Side-chain changes in a nanobody against a Vibrionaceae chemotaxis protein

The target was a protein from the Vibrionaceae, annotated as a chemotaxis protein, and the sequence used may represent only one domain of it.

Target sequence: MKLEGLILDDTDIIQETKPARGTGESLTVGKLKLITTNPTNTIEVKISSELWNGGKAGEVLKSCVGQRMQFNVEYKEFSFGNDEGKHVALNGFHLFDLPKAKG

Starting nanobody: EVQLQASGGGLVQAGGSLRLSCAASRSFSNILAAGWYRQAPGKQRELVASITISGRTNYPDSVKGRFAISRDNAENTVYLQMNSLKPEDTAVYYCNTLDKYLEEFWGQGTQVTVSS

Predicted starting complex, target first:
């Protein structure tokens, strides 16, 4: 889905390092804090390792700071049991593709 | 409703400087971001500079180091200092603001013409 949003600061574009399961290598992923409209809210948008592309996505997103733009996001819902048998739900927005810079 | 008044354009020789002003009719306390854009004939409008309420600025490579955006909250005004002007900077320059509801408000254009 497409959300109208604003990136307020470069510090709202965050690289995170996660261990890759079963390899010992590190994966780099992204996280974006986005101000949205209707209603006005701040949401966290996750960026997959593939889309983050070693940090190149961060440079594209930095070029969008201070502009109202459309962000193509997917809301994902999934759940699983943990080691203690408790039901855990992990829900959140994920970036589907990079926004196009306004001309 | 926010009204924006852009001014400061004109004719200048290459290598010269201009300062554009964008005065808002309402207090900047509700303005999350402001920006300057330009549009040359036959081209798409492009970002020239943006500034957020936190003071973070953004520039495309074509003007980085030559242009500087600033805001004066006491005067409810956004400025664009343009230095080392080139003929390719010739365009109509527009300012905008984004309020706390992310509503965009646009000023009238001001013509900047840089002669070789």
């Amino acid at each position: 889905m497409k959300l109208e949003g604003l990136i307020l600061d470069d510090t709202d574009i965050i690289q995170e390092t996660k261990p890759a399961r079963g390899t010992g290598e590190s994966l780099t992923v992204g996280k974006l804090k986005l101000i949205t409209t209707n209603p006005t809210n701040t949401i966290e948008v996750k960026i997959s390792s593939e889309l983050w592309n070693g940090g190149k996505a961060g440079e594209v997103l930095k070029s969008c700071v201070g502009q109202r733009m459309q962000f193509n996001v997917e809301y994902k819902e999934f759940s699983f049991g943990n080691d203690e048998g408790k039901h855990v739900a992990l829900n959140g927005f994920h970036l589907f593709d990079l926004p196009k810079a306004k001309g | 409703e926010v009204q924006l008044q852009a001014s400061g354009g004109g004719l200048v020789q290459a290598g010269g400087s201009l300062r554009l002003s964008c005065a808002a009719s309402r207090s900047f306390s509700n303005i999350l971001a402001a920006g300057w854009y330009r549009q040359a004939p036959g081209k798409q409008r492009e970002l020239v500079a943006s500034i957020t309420i936190s003071g973070r600025t953004n520039y495309p490579d074509s003007v980085k180091g030559r242009f500087a955006i600033s805001r004066d909250n006491a005067e409810n005004t956004v400025y664009l200092q343009m230095n080392s002007l080139k003929p390719e900077d010739t365009a109509v320059y527009y300012c905008n603001t984004l309020d706390k509801y992310l509503e965009e408000f646009w000023g009238q254009g001001t013509q900047v013409t840089v002669s070789s």

The site comprised the target's Glu4 to Asp10 stretch, the strand from Ile35 to Thr37, and the region from Lys62 to Arg68. Residues are numbered sequentially along each chain, without an antibody numbering scheme. All structures and the effects of all substitutions were computed, and none was measured. Each trial was compared with the parent, the best design up to that point.

1. Tyr101Phe removed a hydroxyl group from a CDR3 residue that only grazed the target's Thr37 and Thr40. The substitution was predicted to be tolerated, with no clear gain, and the parent was kept. Phe101 formed a backbone hydrogen bond to Thr37, but the hydroxyl apparently mattered little.

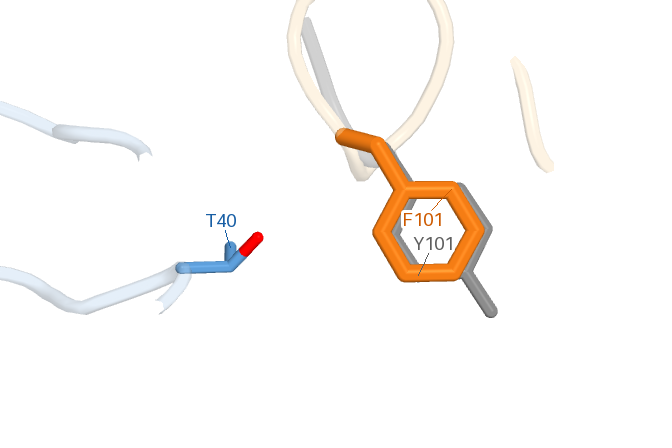
Tyr101Phe near target Thr40, with the old side chain in gray, the new one in orange and target residues in blue. Throughout, dashed lines are the polar contacts of just the one model drawn; the text follows the consensus of the predictions, so the two can differ.

2. Ala33Met lengthened a small CDR1 side chain that rested against the target's Leu6 and Gly66. The result was a predicted loss, and Ala33 stayed. The variant could not be placed reliably on the target. Glycine lets a partner approach the backbone closely, so there was probably too little room for methionine.

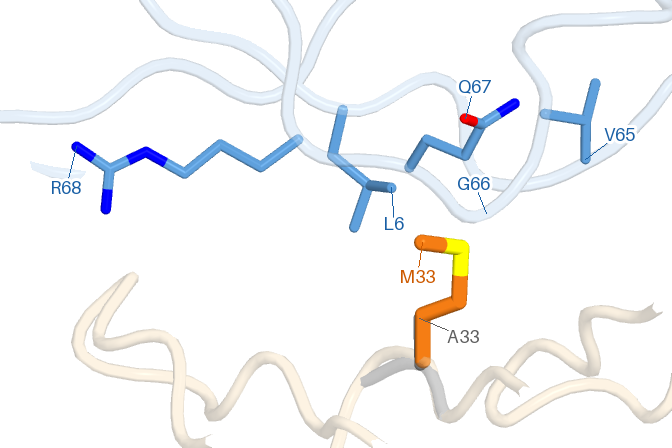
Ala33Met overlaid on the parent's pose, near target Leu6, Gly66 and Gln67.

3. Asn58Pro altered a CDR2 residue that hydrogen-bonded to the backbone of target Lys62 and Ser63 and lay against Ser63. It was predicted to be damaging and was discarded. No dependable binding geometry emerged. Proline cannot donate hydrogen bonds and restricts the nanobody's own backbone, and either property could have contributed.

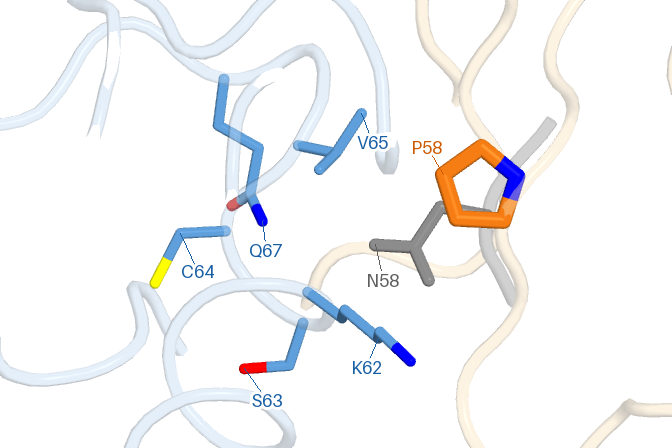
Asn58Pro overlaid on the parent's pose, beside target Lys62, Ser63 and Val65.

4. Leu98Arg put a positive charge in CDR3, where leucine had packed against the target's Leu6, Gln67 and Arg68. A predicted loss followed, leaving the parent unchanged. The arrangement of the complex was uncertain, but arginine would be expected to suit a nonpolar contact poorly and might also repel Arg68.

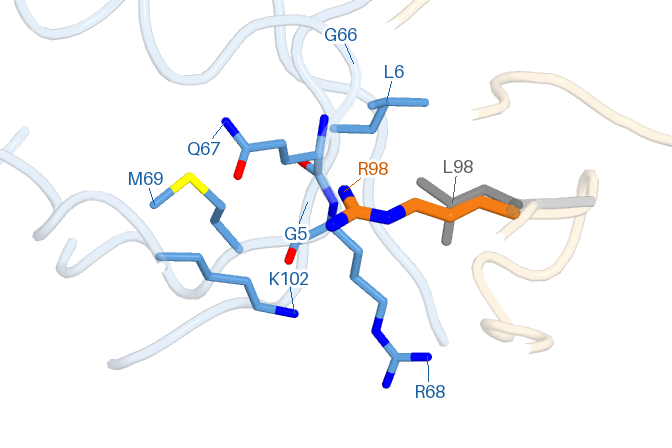
Leu98Arg overlaid on the parent's pose, near target Leu6, Gln67 and Arg68.

5. Asn58Phe + Leu102Met changed two loops. Asn58 had bonded to the target backbone at Lys62 and Ser63, while Leu102 had nestled among target Gly5, Leu6, Ile35, Thr36 and Thr37 and made a backbone hydrogen bond to Arg68. The pair was predicted to be damaging and was dropped. With no reliable model, neither the loss of asparagine's polar group nor the exchange of branched leucine for flexible methionine could be singled out.

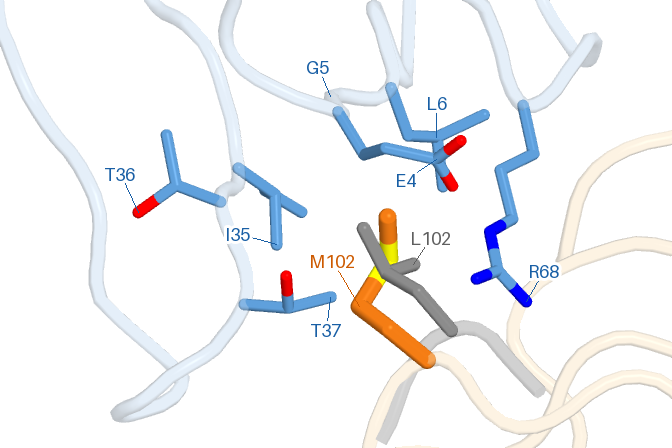
Leu102Met among target Gly5, Leu6, Ile35, Thr36 and Thr37.

6. Leu98Glu placed a negative charge on the residue that contacted target Leu6, Gln67 and Arg68. This was a predicted loss, so leucine remained. The binding geometry was unresolved. Although glutamate could in principle pair with Arg68, both charges had now fared poorly, suggesting that nonpolar packing mattered more here than charge pairing.

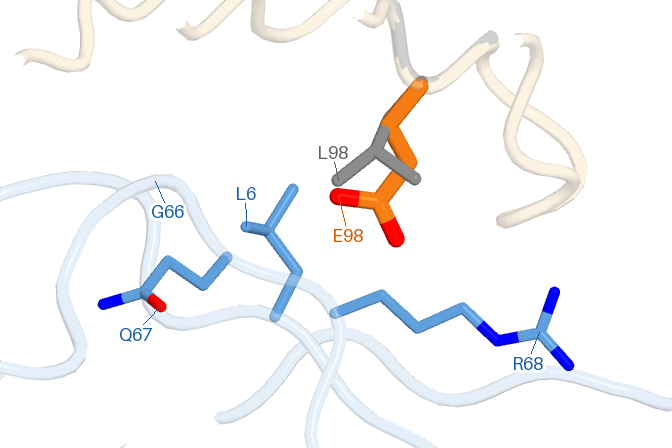
Leu98Glu overlaid on the parent's pose, near target Leu6, Gln67 and Arg68.

7. Arg56Thr + Leu98Gln replaced a CDR2 arginine that lay against target Asp9 and formed a salt bridge with it, together with the leucine beside target Leu6, Gln67 and Arg68. The combination was predicted to be damaging and was not retained. It gave no trustworthy complex. A polar residue at 98 fitted the earlier losses there, but Thr56 may have shared the responsibility.

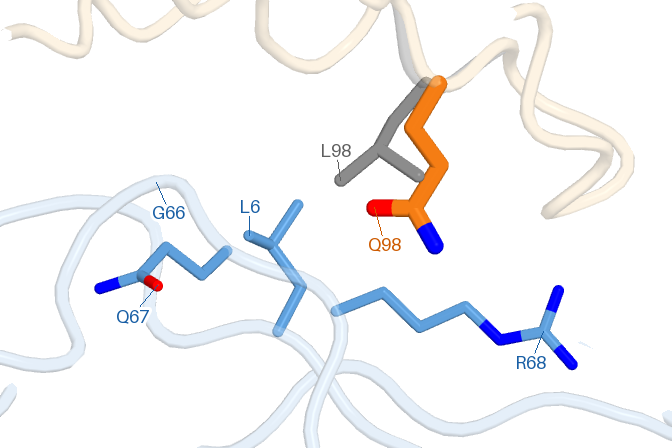
Leu98Gln overlaid on the parent's pose, near target Leu6, Gln67 and Arg68.

8. Thr52Gly + Ile53Thr trimmed adjacent CDR2 residues that both packed against target Leu8, with Thr52 also hydrogen-bonding to its backbone. The parent was kept after a predicted loss. The variant's placement was unclear. Glycine removed a hydroxyl and threonine offered less nonpolar surface than isoleucine, so either could have loosened the hold on Leu8.

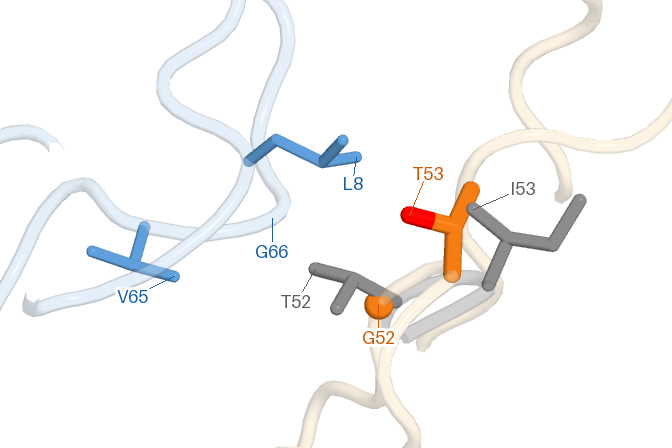
Thr52Gly + Ile53Thr overlaid on the parent's pose, near target Leu8, Val65 and Gly66.

9. Asn58Gln extended by one methylene group the amide that bonded to the backbone of target Lys62 and Ser63. The substitution was predicted to be damaging and was set aside. No convincing complex was obtained. Since the amide was preserved, hydrogen-bonding ability alone seemed insufficient, and the group's placement probably mattered too.

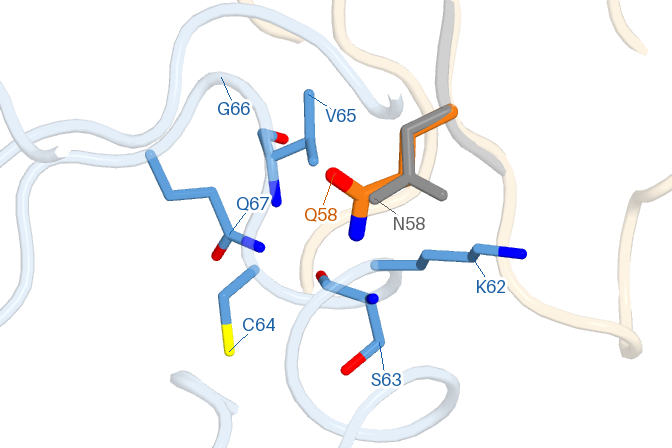
Asn58Gln overlaid on the parent's pose, beside target Lys62, Ser63 and Val65.

10. Thr52Ile + Tyr101Lys changed the threonine that packed and hydrogen-bonded at target Leu8 and the tyrosine that brushed target Thr37 and Thr40. Together they gave a predicted loss and were discarded. The contacts could not be modelled with confidence. Isoleucine keeps threonine's branching but lacks its hydroxyl, making a lost bond to Leu8 plausible, although Lys101 was not tested separately.

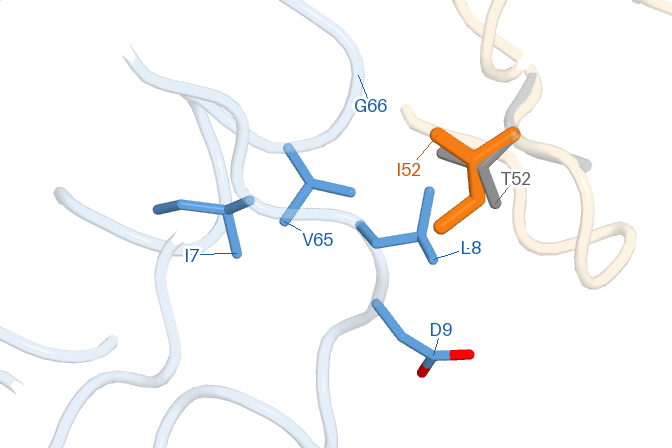
Thr52Ile overlaid on the parent's pose, near target Leu8, Asp9 and Val65.

11. Asn58His substituted an imidazole ring for the amide facing the backbone of target Lys62 and Ser63. Histidine was predicted to be damaging, and the parent stood. The nanobody's position was poorly defined. A rigid ring may have been unable to present a donor at the required distance and angle.

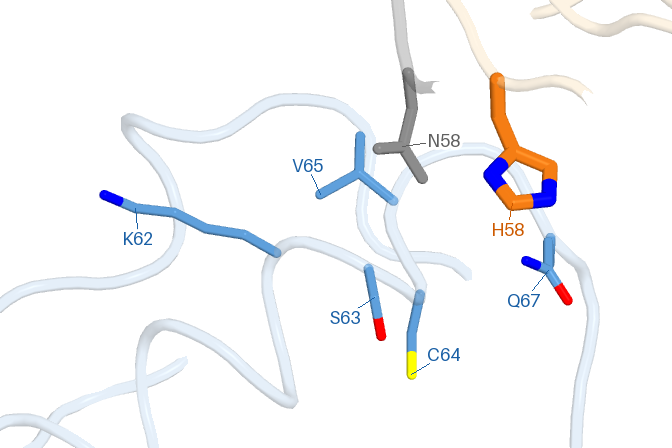
Asn58His beside target Lys62, Ser63 and Val65.

12. Ser54Thr added a methyl group to a CDR2 residue that hydrogen-bonded to target Asp9. It was predicted to be advantageous, and the variant became the parent. Thr54 kept the bond to Asp9 and also packed against target Leu8. The gain probably came from adding nonpolar contact without sacrificing the hydroxyl.

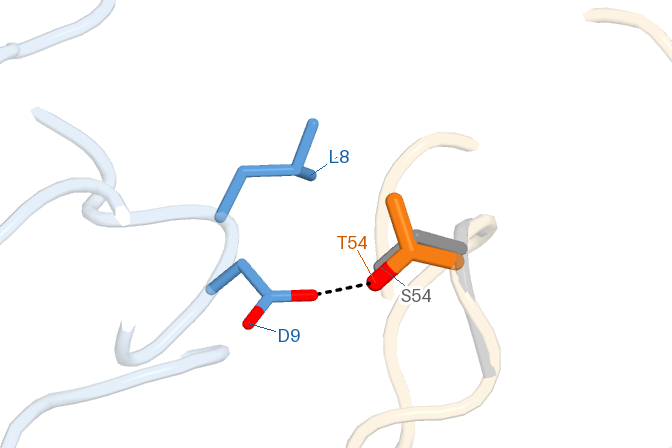
Ser54Thr beside target Leu8 and Asp9.

13. Ile53Lys + Leu102Tyr replaced the isoleucine against target Leu8 and the leucine seated among target Gly5, Leu6 and Ile35 to Thr37, whose backbone bonded to Arg68. The predicted loss was large, and neither substitution was kept. No credible complex remained. A charge beside Leu8 or a bulky ring in the space fitted by leucine could each have been disruptive, but their effects were not separated.

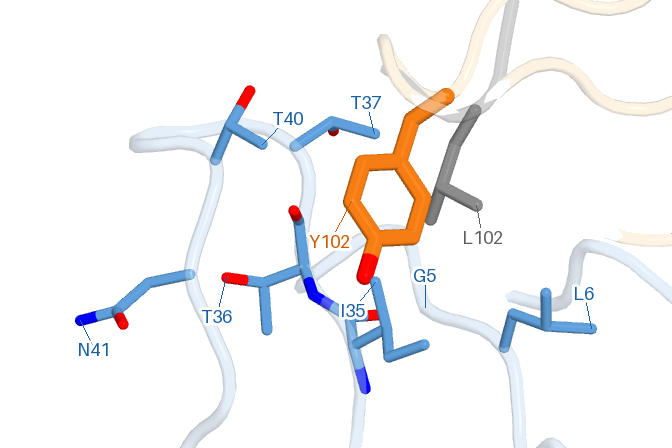
Leu102Tyr overlaid on the parent's pose, near target Gly5, Leu6, Ile35 and Thr37.

14. Arg56Gln neutralized a residue that, in the current parent, lay against target Asp9 and Asp10 and formed a salt bridge with Asp10. This brought a predicted gain and was carried forward with Thr54. Gln56 still touched both aspartates, added packing against target Val65, and hydrogen-bonded to Asp10 and its backbone, while nanobody Asn58 lost its packing against Ser63. The shorter amide apparently fitted this loop well enough to outweigh an ion pair.

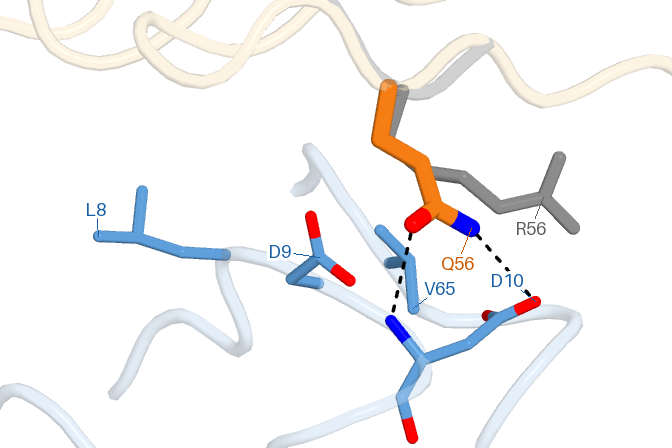
Arg56Gln near target Asp9, Asp10 and Val65.

15. Asn58Lys + Tyr101Arg introduced two positive charges. Asn58 now hydrogen-bonded to the backbone of target Ser63 and Val65, and Tyr101 still only skimmed target Thr37 and Thr40. The pair was predicted to be advantageous and formed the new parent. Lys58 made a salt bridge with target Asp10, bonded to the Lys62 backbone and packed against Val65, whereas Arg101 remained peripheral. Elsewhere in the nanobody, Thr54 gained packing against Asp9, and Ser50 lost its hydrogen bond to the Val65 backbone and its packing on Gly66. Unlike earlier replacements at 58, lysine combined long reach with a positive charge, perhaps suiting an Asp10 no longer paired with Arg56. That explanation was an inference, since neither substitution was tried alone.

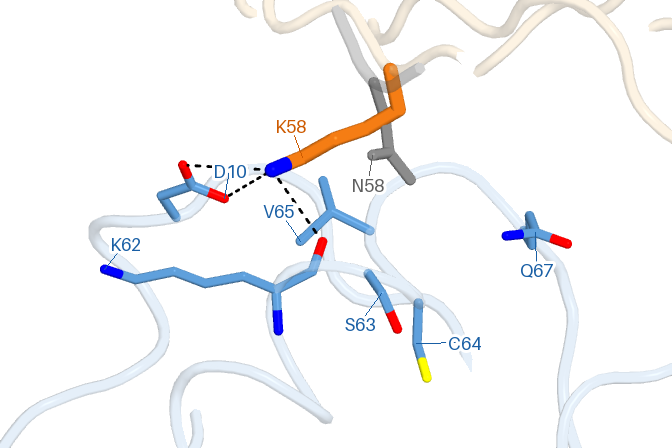
Asn58Lys near target Asp10, Lys62 and Val65.

16. Ser50Gln enlarged a CDR2 residue that by now made only marginal contact with target Val65 and Gly66. It was predicted to be severely damaging, and serine was retained. The variant had no well-defined position on the target. Serine's light contact probably concealed a confined space that glutamine overfilled.

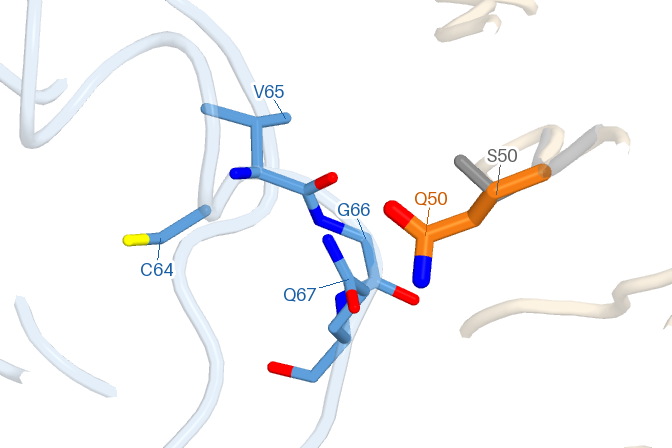
Ser50Gln overlaid on the parent's pose, near target Val65, Gly66 and Gln67.

17. Arg101Ile put a branched hydrocarbon where arginine had lightly touched target Thr37 and Thr40. The substitution was predicted to be tolerated but offered no clear advantage, so Arg101 stayed. Ile101 made a backbone hydrogen bond to Thr37, as Phe101 had. The result suggested that charge at this position contributed little.

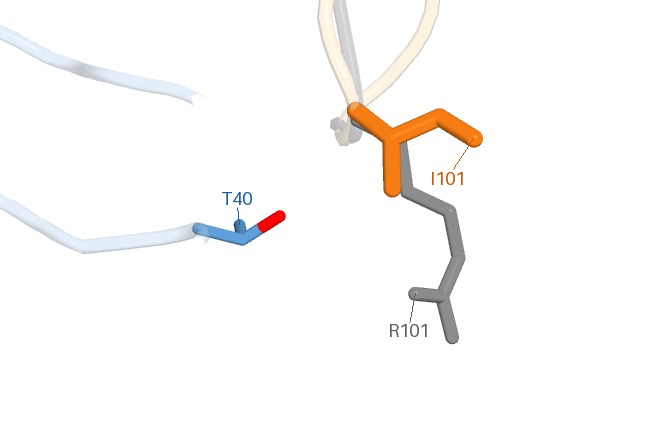
Arg101Ile near target Thr40.

The best design overall came from trial 15 and carried Ser54Thr + Arg56Gln + Asn58Lys + Tyr101Arg. Its predicted gain over the starting nanobody was large, although confidence in the modelled interface was only moderate.

Final nanobody: EVQLQASGGGLVQAGGSLRLSCAASRSFSNILAAGWYRQAPGKQRELVASITITGQTKYPDSVKGRFAISRDNAENTVYLQMNSLKPEDTAVYYCNTLDKRLEEFWGQGTQVTVSS

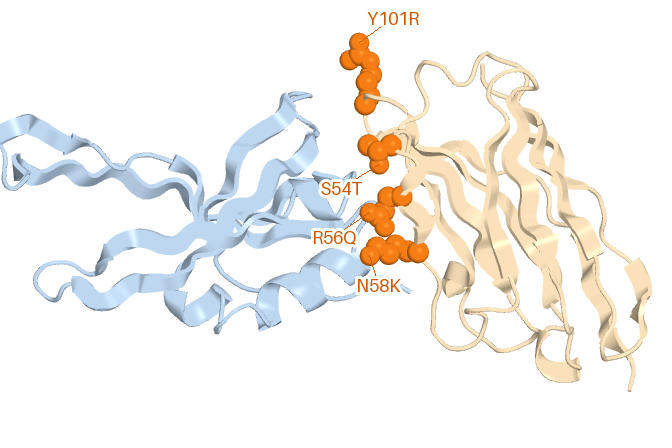
The final complex, with the target in pale blue, the nanobody in pale orange and the side chains that differ from the start as orange spheres.

The predictions favored a binder with closely fitting nonpolar side chains around the target's Leu6, Leu8 and Ile35. Nanobody Leu32, Ala33, Ile53, Leu98 and Leu102 supplied these, with Thr52 bonding to the Leu8 backbone. The evidence was most direct for Ala33 and Leu98, since positions 52, 53 and 102 were changed only in pairs and Leu32 was never varied. Also untested were nanobody Leu47, against target Gln67, and Glu104, which formed a salt bridge with target Arg68.

Along the target's acidic Asp9 and Asp10, the predictions favored threonine at nanobody position 54, a neutral amide at 56 and, in that setting, probably lysine at 58. Position 101 accepted aromatic, aliphatic and basic side chains. They argued against enlarging positions 33 and 50 beside target Gly66, placing a charge at 98, or replacing Asn58 with proline, glutamine or histidine.